# Minibinder design against an arginine-rich surface

A surface crowded with arginine and lysine poses a mixed chemical problem. Each side chain ends in a positive charge that is comfortable in water, yet its long stem can lie against nonpolar groups. A binder has to balance charge pairing, hydrogen bonding and packing against the cost of displacing that water. The site reviewed here was such a surface, on a carboxypeptidase regulatory-like domain-containing protein from Betaproteobacteria.

Target sequence: MKFRKLIILAFFCIQSPPVLAVEPEILEYRGVKYVSGGMNEAERKKMDKLASRFPMHMVLTSTAVDGPIEGALVTVKNLSGDVILQEESQGPLFFVEVVGGRYTVEATYNGQTLTETKDLTGRRYLRLRFKFAE

Starting minibinder: VEFELRELMRSIGNLAAYLQYVAENPQELSPRLVMENIMDIMQDILEAAEELYEAMEEEAEEQHQ

The two are predicted to dock like this:
């Protein structure tokens, strides 16, 4: 039993190199470009520089967490109900490149799902705020 | 602070763009829809302004710690 505990402890000590290159980067989901981030000030500055390229801006926060959150499952649906993007957030900010129209966005965090429907028509940006209670 | 200020500026610009769209399409939008969209964007502005205030307060507190 002592030998197994020692092996487990050593395994934890070797785990995961530091994440030195974690910067928000533009990704694609079935041809739809998106970017998520903002876990620290450097990431927030990068997101700010990218904001004008993306008409859909989401802000995801939790009243139960002091600080930025990540790992919310974001699902974007068009008017026809087709899922055009489904990805996990990588910070409190989530930007999506969409064309004009009406979209429904669902965000799930710690088992709580929030839903917003907004229409980009006539606007430069859609701003969606998801404030989780958990 | 800089991010929150720019988000507020974007929200204000968003209102201006929507009002111009309404002015250019006066017979295609119901008054109810127009008012609902204006109020939605005004709420975005309010929330962005509140976040800017909170960011300015947090920065001031860090200078005293």
């Amino acid at each position: 039993m002592k030998f197994r505990k020692l092996i487990i402890l050593a395994f934890f000590c070797i785990q995961s190199p530091p994440v030195l290159a974690v910067e928000p980067e533009i990704l694609e989901y079935r041809g739809v470009k998106y970017v998520s981030g903002g876990m620290n000030e450097a990431e927030r500055k990068k997101m700010d520089k990218l904001a004008s390229r993306f008409p859909m801006h989401m802000v995801l926060t939790s009243t139960a967490v002091d600080g930025p959150i990540e790992g919310a499952l974001v699902t974007v649906k068009n008017l026809s109900g087709d899922v055009i993007l489904q990805e996990e957030s990588q910070g409190p900010l989530f930007f999506v490149e969409v064309v004009g129209g009406r979209y429904t966005v669902e965000a799930t965090y710690n088992g709580q799902t929030l839903t917003e429907t907004k229409d980009l028509t006539g606007r430069r940006y859609l701003r969606l705020r998801f404030k989780f209670a958990e | 602070v800089e991010f929150e200020l720019r988000e507020l500026m974007r929200s204000i610009g968003n209102l201006a763009a929507y009002l111009q769209y309404v002015a250019e399409n006066p017979q295609e939008l119901s008054p109810r829809l127009v008012m609902e969209n204006i109020m939605d964007i005004m709420q975005d502005i309010l929330e962005a302004a509140e976040e800017l205030y909170e960011a300015m307060e947090e920065e001031a507190e860090e200078q005293h710690q």

The binder presented two helices to the target. Helix 1 ran from the target helix carrying R44 and D48 to the target loop spanning T121 to Y125. Helix 2 faced R123 in that loop and the target's strand residues K118, R127 and R129.

All structures and effects on binding were computed, and none was measured. In each round, a script edited the best design so far, called the template.

## Helix 1 and the target's arginines

Round 1 evaluated E7Q/A17V, and the result was predicted to bind more tightly than the starting design. Binder E7 had formed a salt bridge with target R127, whereas Q7 only grazed target H57 and R127. Binder V17 rested against target R124, as alanine had. The larger valine may have covered the arginine better, but the paired edits could not be credited separately. Both entered the template.

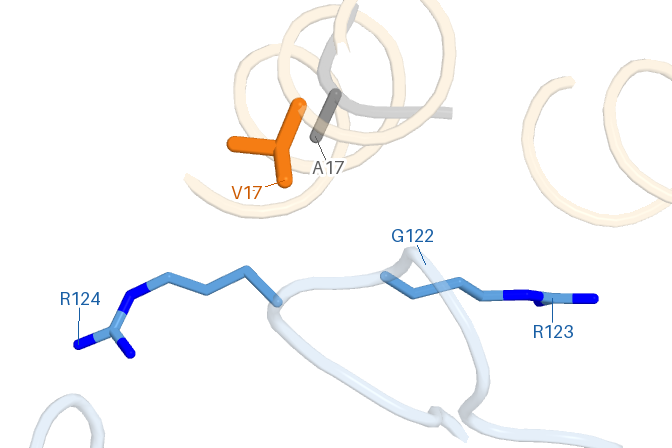
A17V beside target G122, R123 and R124, with the old side chain gray, the new one orange and the target's residues blue. Each close-up shows one of several predicted models, with close polar atoms joined by dashes; the description keeps to bonds found in a majority of the models.

F3W, applied in round 2, yielded a looser binder in the prediction and was dropped. Tryptophan lay against the same target residues as phenylalanine: R44, D48 and L93. Some contacts appeared elsewhere, while binder R10 left target A51. The larger ring found no new partner and may have been awkward to accommodate against the target helix.

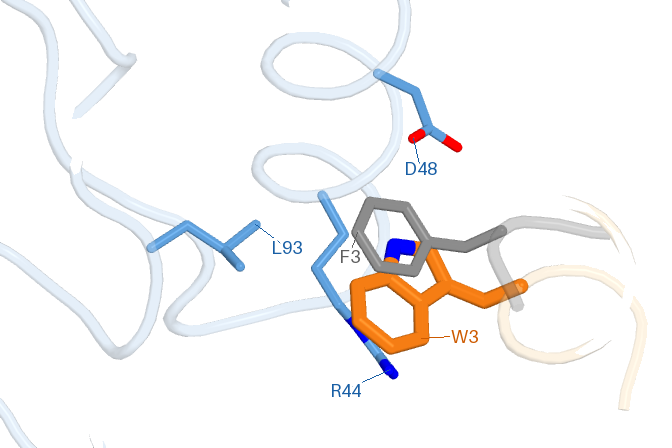
F3W with target R44, D48 and L93.

Round 3 introduced R6I; relative to the template, predicted binding deteriorated. Binder R6 had both leaned on target D48 and formed a salt bridge with it, while isoleucine made no lasting contact. A short hydrocarbon was probably a poor match for this acidic spot in an otherwise largely basic site. Arginine stayed.

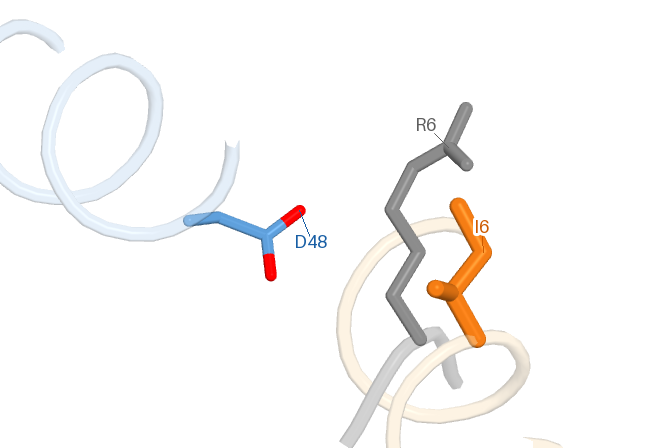
R6I with target D48.

Under E4R/E51L in round 4, modelled affinity moved downward. Binder E4 had paired with target R44, and binder E51 with target R127 and R129. Neither replacement held a steady contact. The lost salt bridges could explain the decline, as could repulsion between the new arginine and target R44, but the round did not distinguish them. Neither edit was kept.

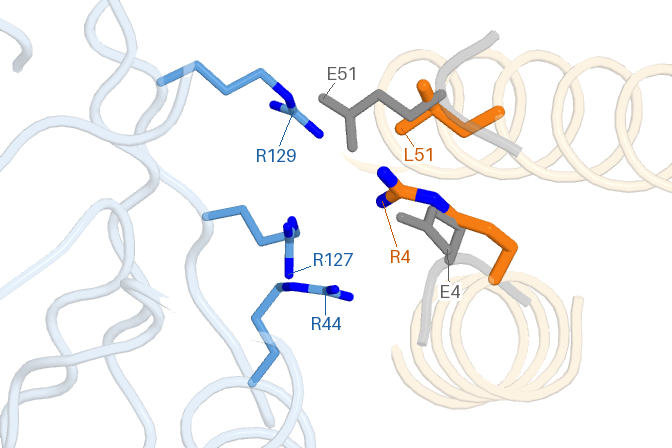
E4R/E51L with target R44, R127 and R129.

## The loop backbone and the target helix

Round 5 logged N14A, and predicted affinity worsened sharply. Binder N14 had hydrogen-bonded to the backbone of target R124 and Y125. Alanine still touched Y125, but its methyl group could not make those bonds. Because bonds to a backbone demand a particular distance and angle, the asparagine probably helped hold helix 1 in register with the loop. N14 was retained.

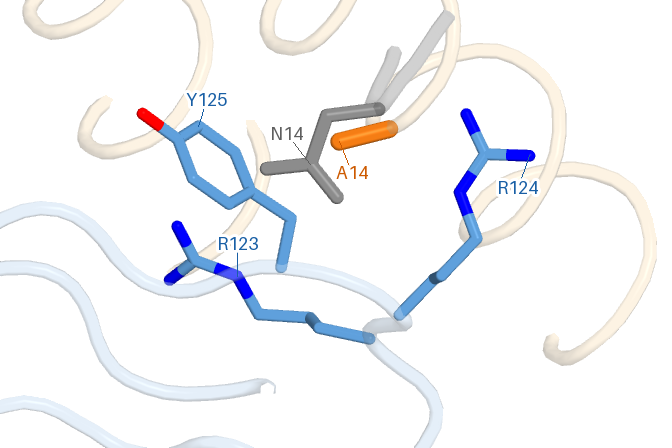
N14A beside target R123, R124 and Y125.

In computed binding, the F3L variant of round 6 was improved, and it became the template. Leucine kept the contacts with target R44 and D48 and exchanged target L93 for K45. Binder Q7 also gained hydrogen bonds to target Y125 and R127, although helix 2 lost contacts with R127. Leucine thus outperformed phenylalanine, which had outperformed tryptophan, suggesting that a smaller aliphatic group let helix 1 settle more favorably.

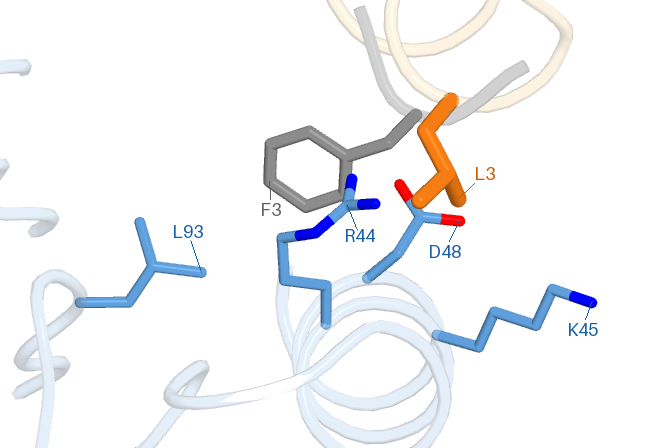
F3L among target R44, K45, D48 and L93.

## The loop around target G122

The edit evaluated in round 7 was Y18E, and the variant was predicted to bind far more loosely than the template. Binder Y18 had lain over target G122 and R123. With glutamate, the binder could not be placed reliably, so no new contacts could be read. Glycine leaves the backbone exposed to a flat ring, and a negative charge apparently could not substitute, despite the nearby arginines. The edit was discarded.

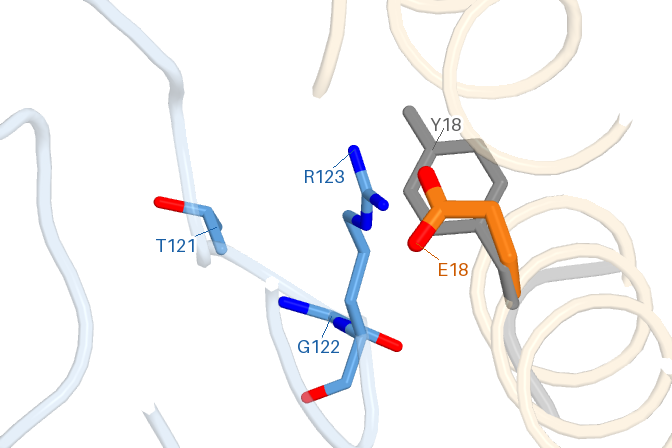
Y18E laid onto the template's pose, with target T121, G122 and R123.

Y18W, applied in round 8, yielded predicted binding about equal to the template's. Tryptophan covered target G122 and R123 as tyrosine had, consistent with a preference for an aromatic face. Binder D44 gained packing against target R127, while binder Y21, L33 and N37 each lost some packing. With no net benefit from the larger ring, tyrosine stayed.

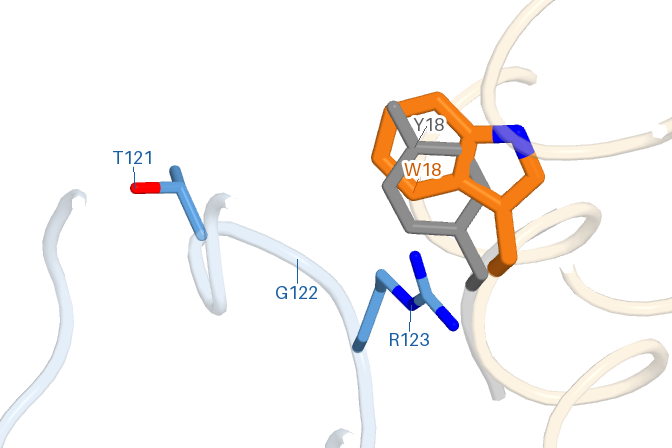
Y18W beside target T121, G122 and R123.

## The basic strands and the adjoining loop

Round 9 brought V17A/D40E; modelled binding persisted essentially unchanged, as did the template. Binder A17 still touched target R124. Binder E40 kept the salt bridge to target R123 and the packing against K118, but lost the charge pairing with that lysine. Unless the edits offset each other, neither the valine nor the exact length of the acid mattered much.

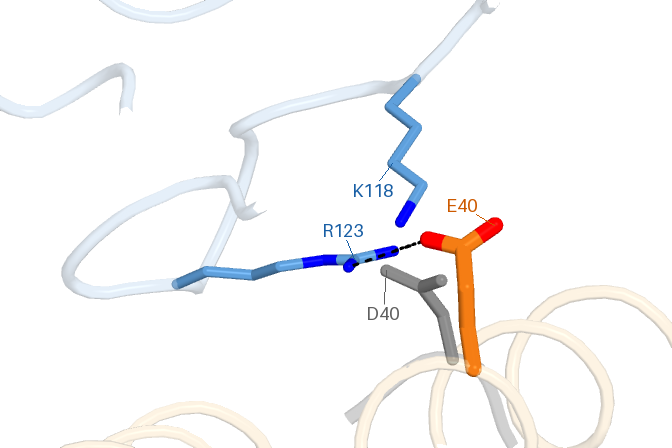
D40E with target K118 and R123.

Under E51S in round 10, predicted affinity did not move appreciably. Serine gave up the salt bridge between binder E51 and target R129 and formed nothing steady in its place. That bridge may have been worth little because binder E47 also paired with the same arginine. The edit was not carried forward.

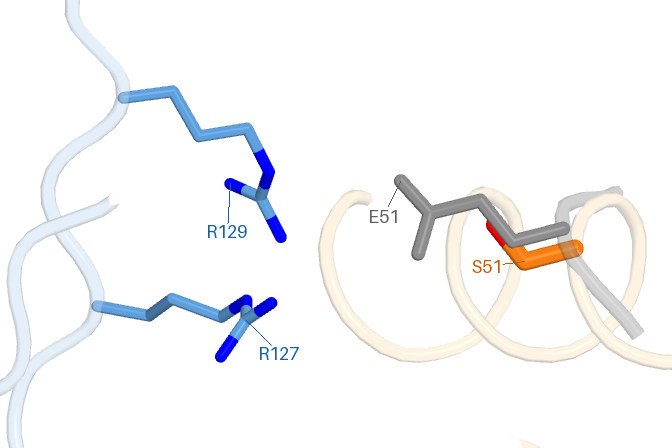
E51S with target R127 and R129.

Round 11 logged N14S/N37Q, and computed affinity worsened. Binder S14 only brushed target R124 and Y125, without asparagine's bonds to their backbone. Binder Q37 kept a hydrogen bond to target R123 and added one to the backbone of target D119, while binder Q7 lost its hydrogen bonds. Round 5 made position 14 the likelier cause, though N37Q was never tested alone. Both edits were dropped.

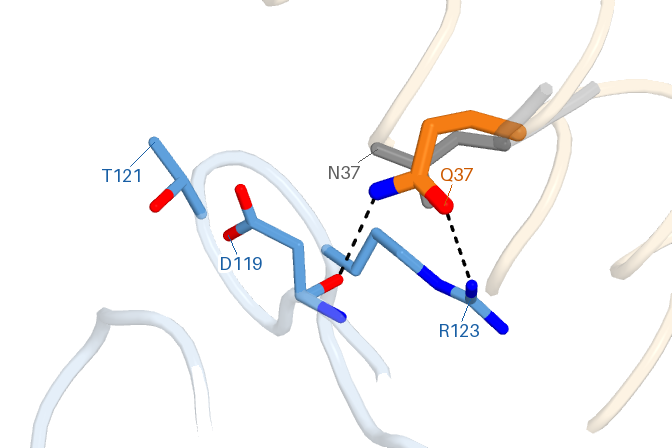
N37Q near target D119, T121 and R123.

In predicted binding, the Q7E variant of round 12 was about unchanged. Restoring glutamate traded hydrogen bonds with target Y125 and R127 for a salt bridge with R127, and packing against that arginine remained. The amide and the acid seemed to serve equally well, and Q7 stayed. Neither this reversal nor that of round 9 exposed a cost, so the source of the gain in round 1 remained unresolved.

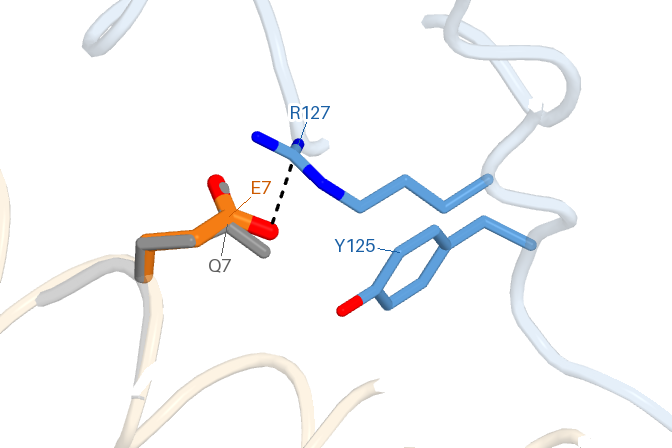
Q7E with target Y125 and R127.

Round 13 evaluated Q7W/L29S, and the result was a looser predicted binder that was set aside. Binder W7 spread across target A51, H57, F95 and R127 but lacked glutamine's hydrogen bonds. In the binder's loop, S29 lost leucine's faint contact with target T121. Binder R10, S11 and Y18 also lost contacts, while helix 2 gained salt bridges. The bulky ring may have disturbed the seating of helix 1, although a contribution from L29S could not be excluded.

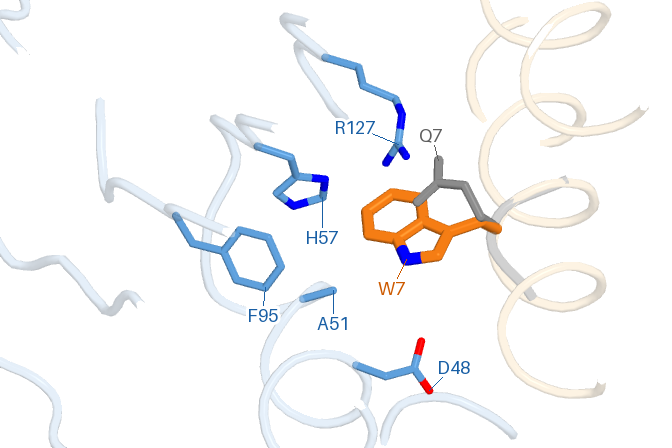
Q7W with target D48, A51, H57, F95 and R127, the old binder laid onto the new pose.

Y18E/E47P, applied in round 14, yielded much looser binding in the prediction and was rejected. The template had set binder Y18 against target G122 and R123, and binder E47 against target R129. No dependable arrangement emerged for the variant. Proline removed a charge and could have distorted helix 2, but Y18E alone had already caused a large decline, so the proline's own cost was unknown.

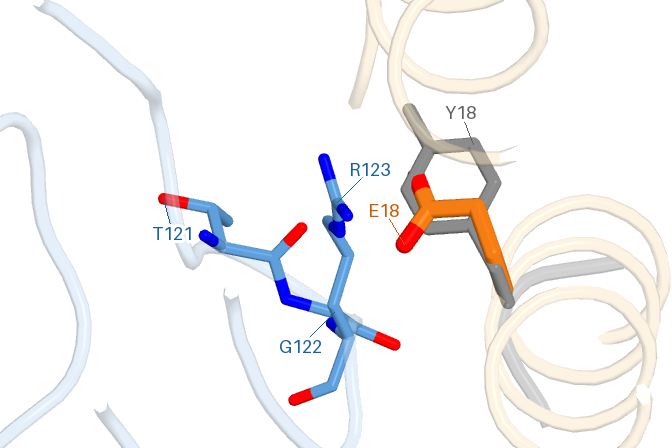
Y18E, with the variant laid onto the template's pose beside target T121, G122 and R123.

## Helix 2 opposite target R123

Round 15 introduced D44E; relative to the template, expected binding held about level. Binder E44 preserved the salt bridge to target R123, and its extra reach added a hydrogen bond to target Y125 and packing against Y125 and R127. Binder N37 lost its packing against R123. The richer contacts brought no clear gain, perhaps because a longer side chain costs more to immobilize. Aspartate stayed.

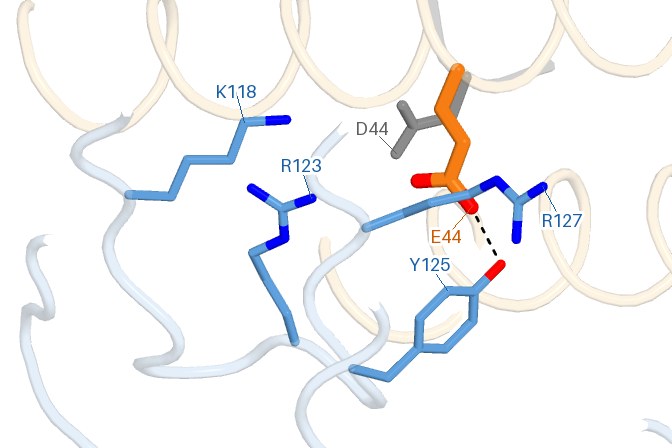
D44E among target K118, R123, Y125 and R127.

Under D44Y in round 16, predicted affinity moved steeply downward. The edit removed the acid that had paired with target R123, and the modelled complex was too uncertain to show what tyrosine did instead. Since glutamate had been tolerated, lost charge, excess bulk or both were plausible causes. The template kept D44.

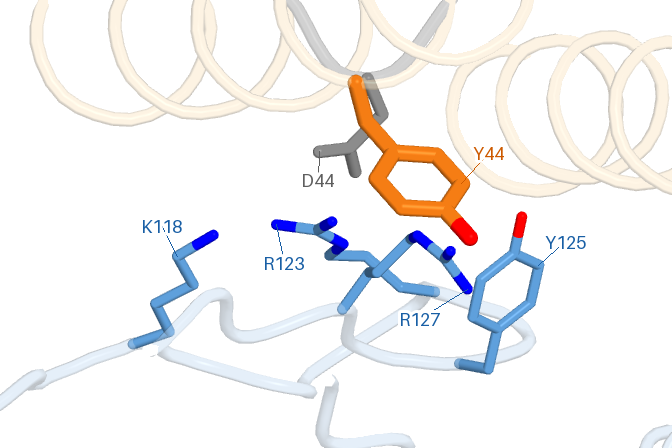
D44Y laid onto the template's pose, with target K118, R123, Y125 and R127.

Round 17 logged I41M, and predicted affinity improved, making this variant the template. Binder M41 lay against target R123, as isoleucine had. Elsewhere, binder V17 left target R124, binder L33 left target D119, and binder D44 lost its salt bridge to R123. These contacts did not explain the gain. One possibility was that flexible, unbranched methionine followed the arginine's stem more closely.

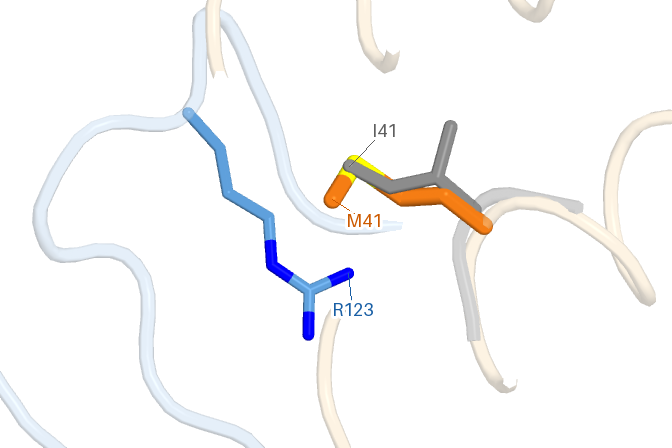
I41M beside target R123.

## The two ends of helix 1

In modelled binding, the Y18N variant of round 18 was impaired and was not kept. Binder N18 touched target R123 but no longer covered G122, and the binder shifted on the target. Binder L3 lost target K45 and D48, and binder Q7 lost its bond to target Y125. Binder E2 paired with target R44 but also approached the like charge of target E41. Together with rounds 7 and 8, this suggested that a ring at position 18 helped seat the whole helix.

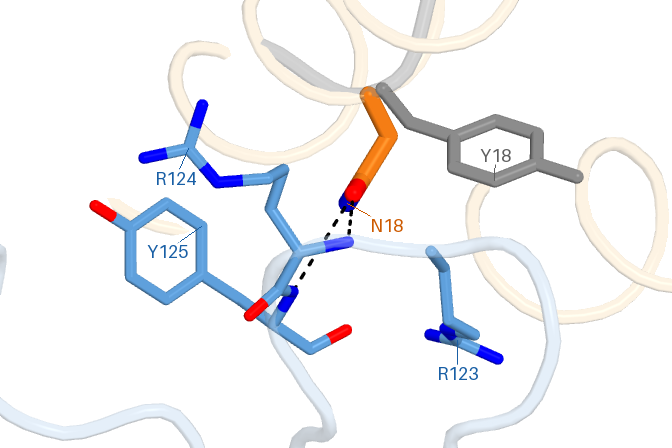
Y18N with target R123, R124 and Y125, the old binder laid onto the new pose.

Round 19 evaluated E4T, and the variant was predicted to bind about as tightly as the template, which stayed in place. Binder E4 had paired with target R44 in the starting design but by now had no stable partner, and threonine found none either. The position appeared to contribute little in this arrangement.

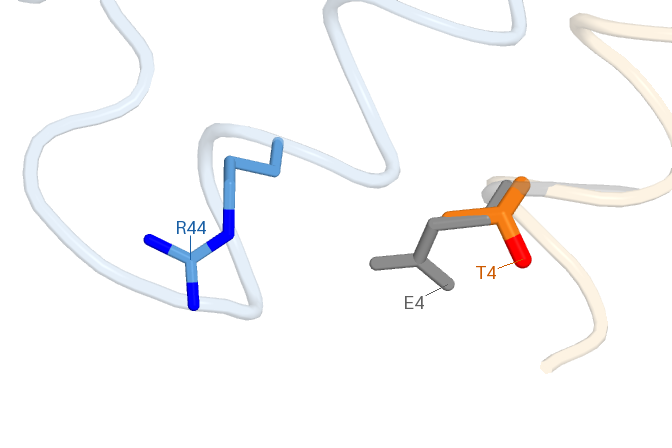
E4T with target R44.

## The whole interface

The best design was the template from round 17, carrying F3L/E7Q/A17V/I41M. It was predicted to bind far better than the starting design, and its interface was modelled with confidence.

Final sequence: VELELRQLMRSIGNLAVYLQYVAENPQELSPRLVMENIMDMMQDILEAAEELYEAMEEEAEEQHQ

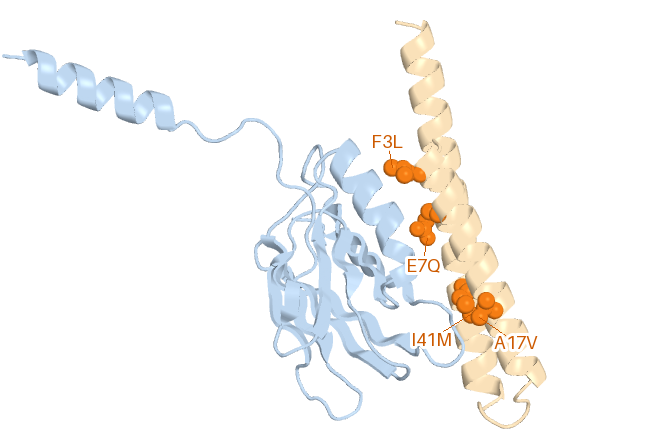
The final complex, with the target pale blue, the binder pale orange and the side chains that differ from the start as orange spheres.

The predictions favored a binder that closely fitted the target loop. That meant asparagine at binder position 14 to bond with the backbone of target R124 and Y125, tyrosine or tryptophan at 18 to cover target G122 and R123, and methionine over isoleucine at 41 against R123. At the target helix, they favored leucine at binder position 3 and arginine at 6, which joined binder R10 in pairing with target D48.

Binder position 7 accepted glutamine or glutamate, and 44 accepted either acid. Acids at binder positions 40 and 47 met target K118, R123 and R129, though neither was tested in isolation. Those at binder positions 4 and 51 could each give way to a small polar residue.

The predictions argued against shortening binder N14, removing the ring at 18, or replacing R6 with a short hydrophobe. They also disfavored bulky aromatics at binder positions 3 and 44, and possibly at 7. On this charged surface, they appeared to reward well-placed hydrogen bonds and well-sized side chains more than additional contacts alone.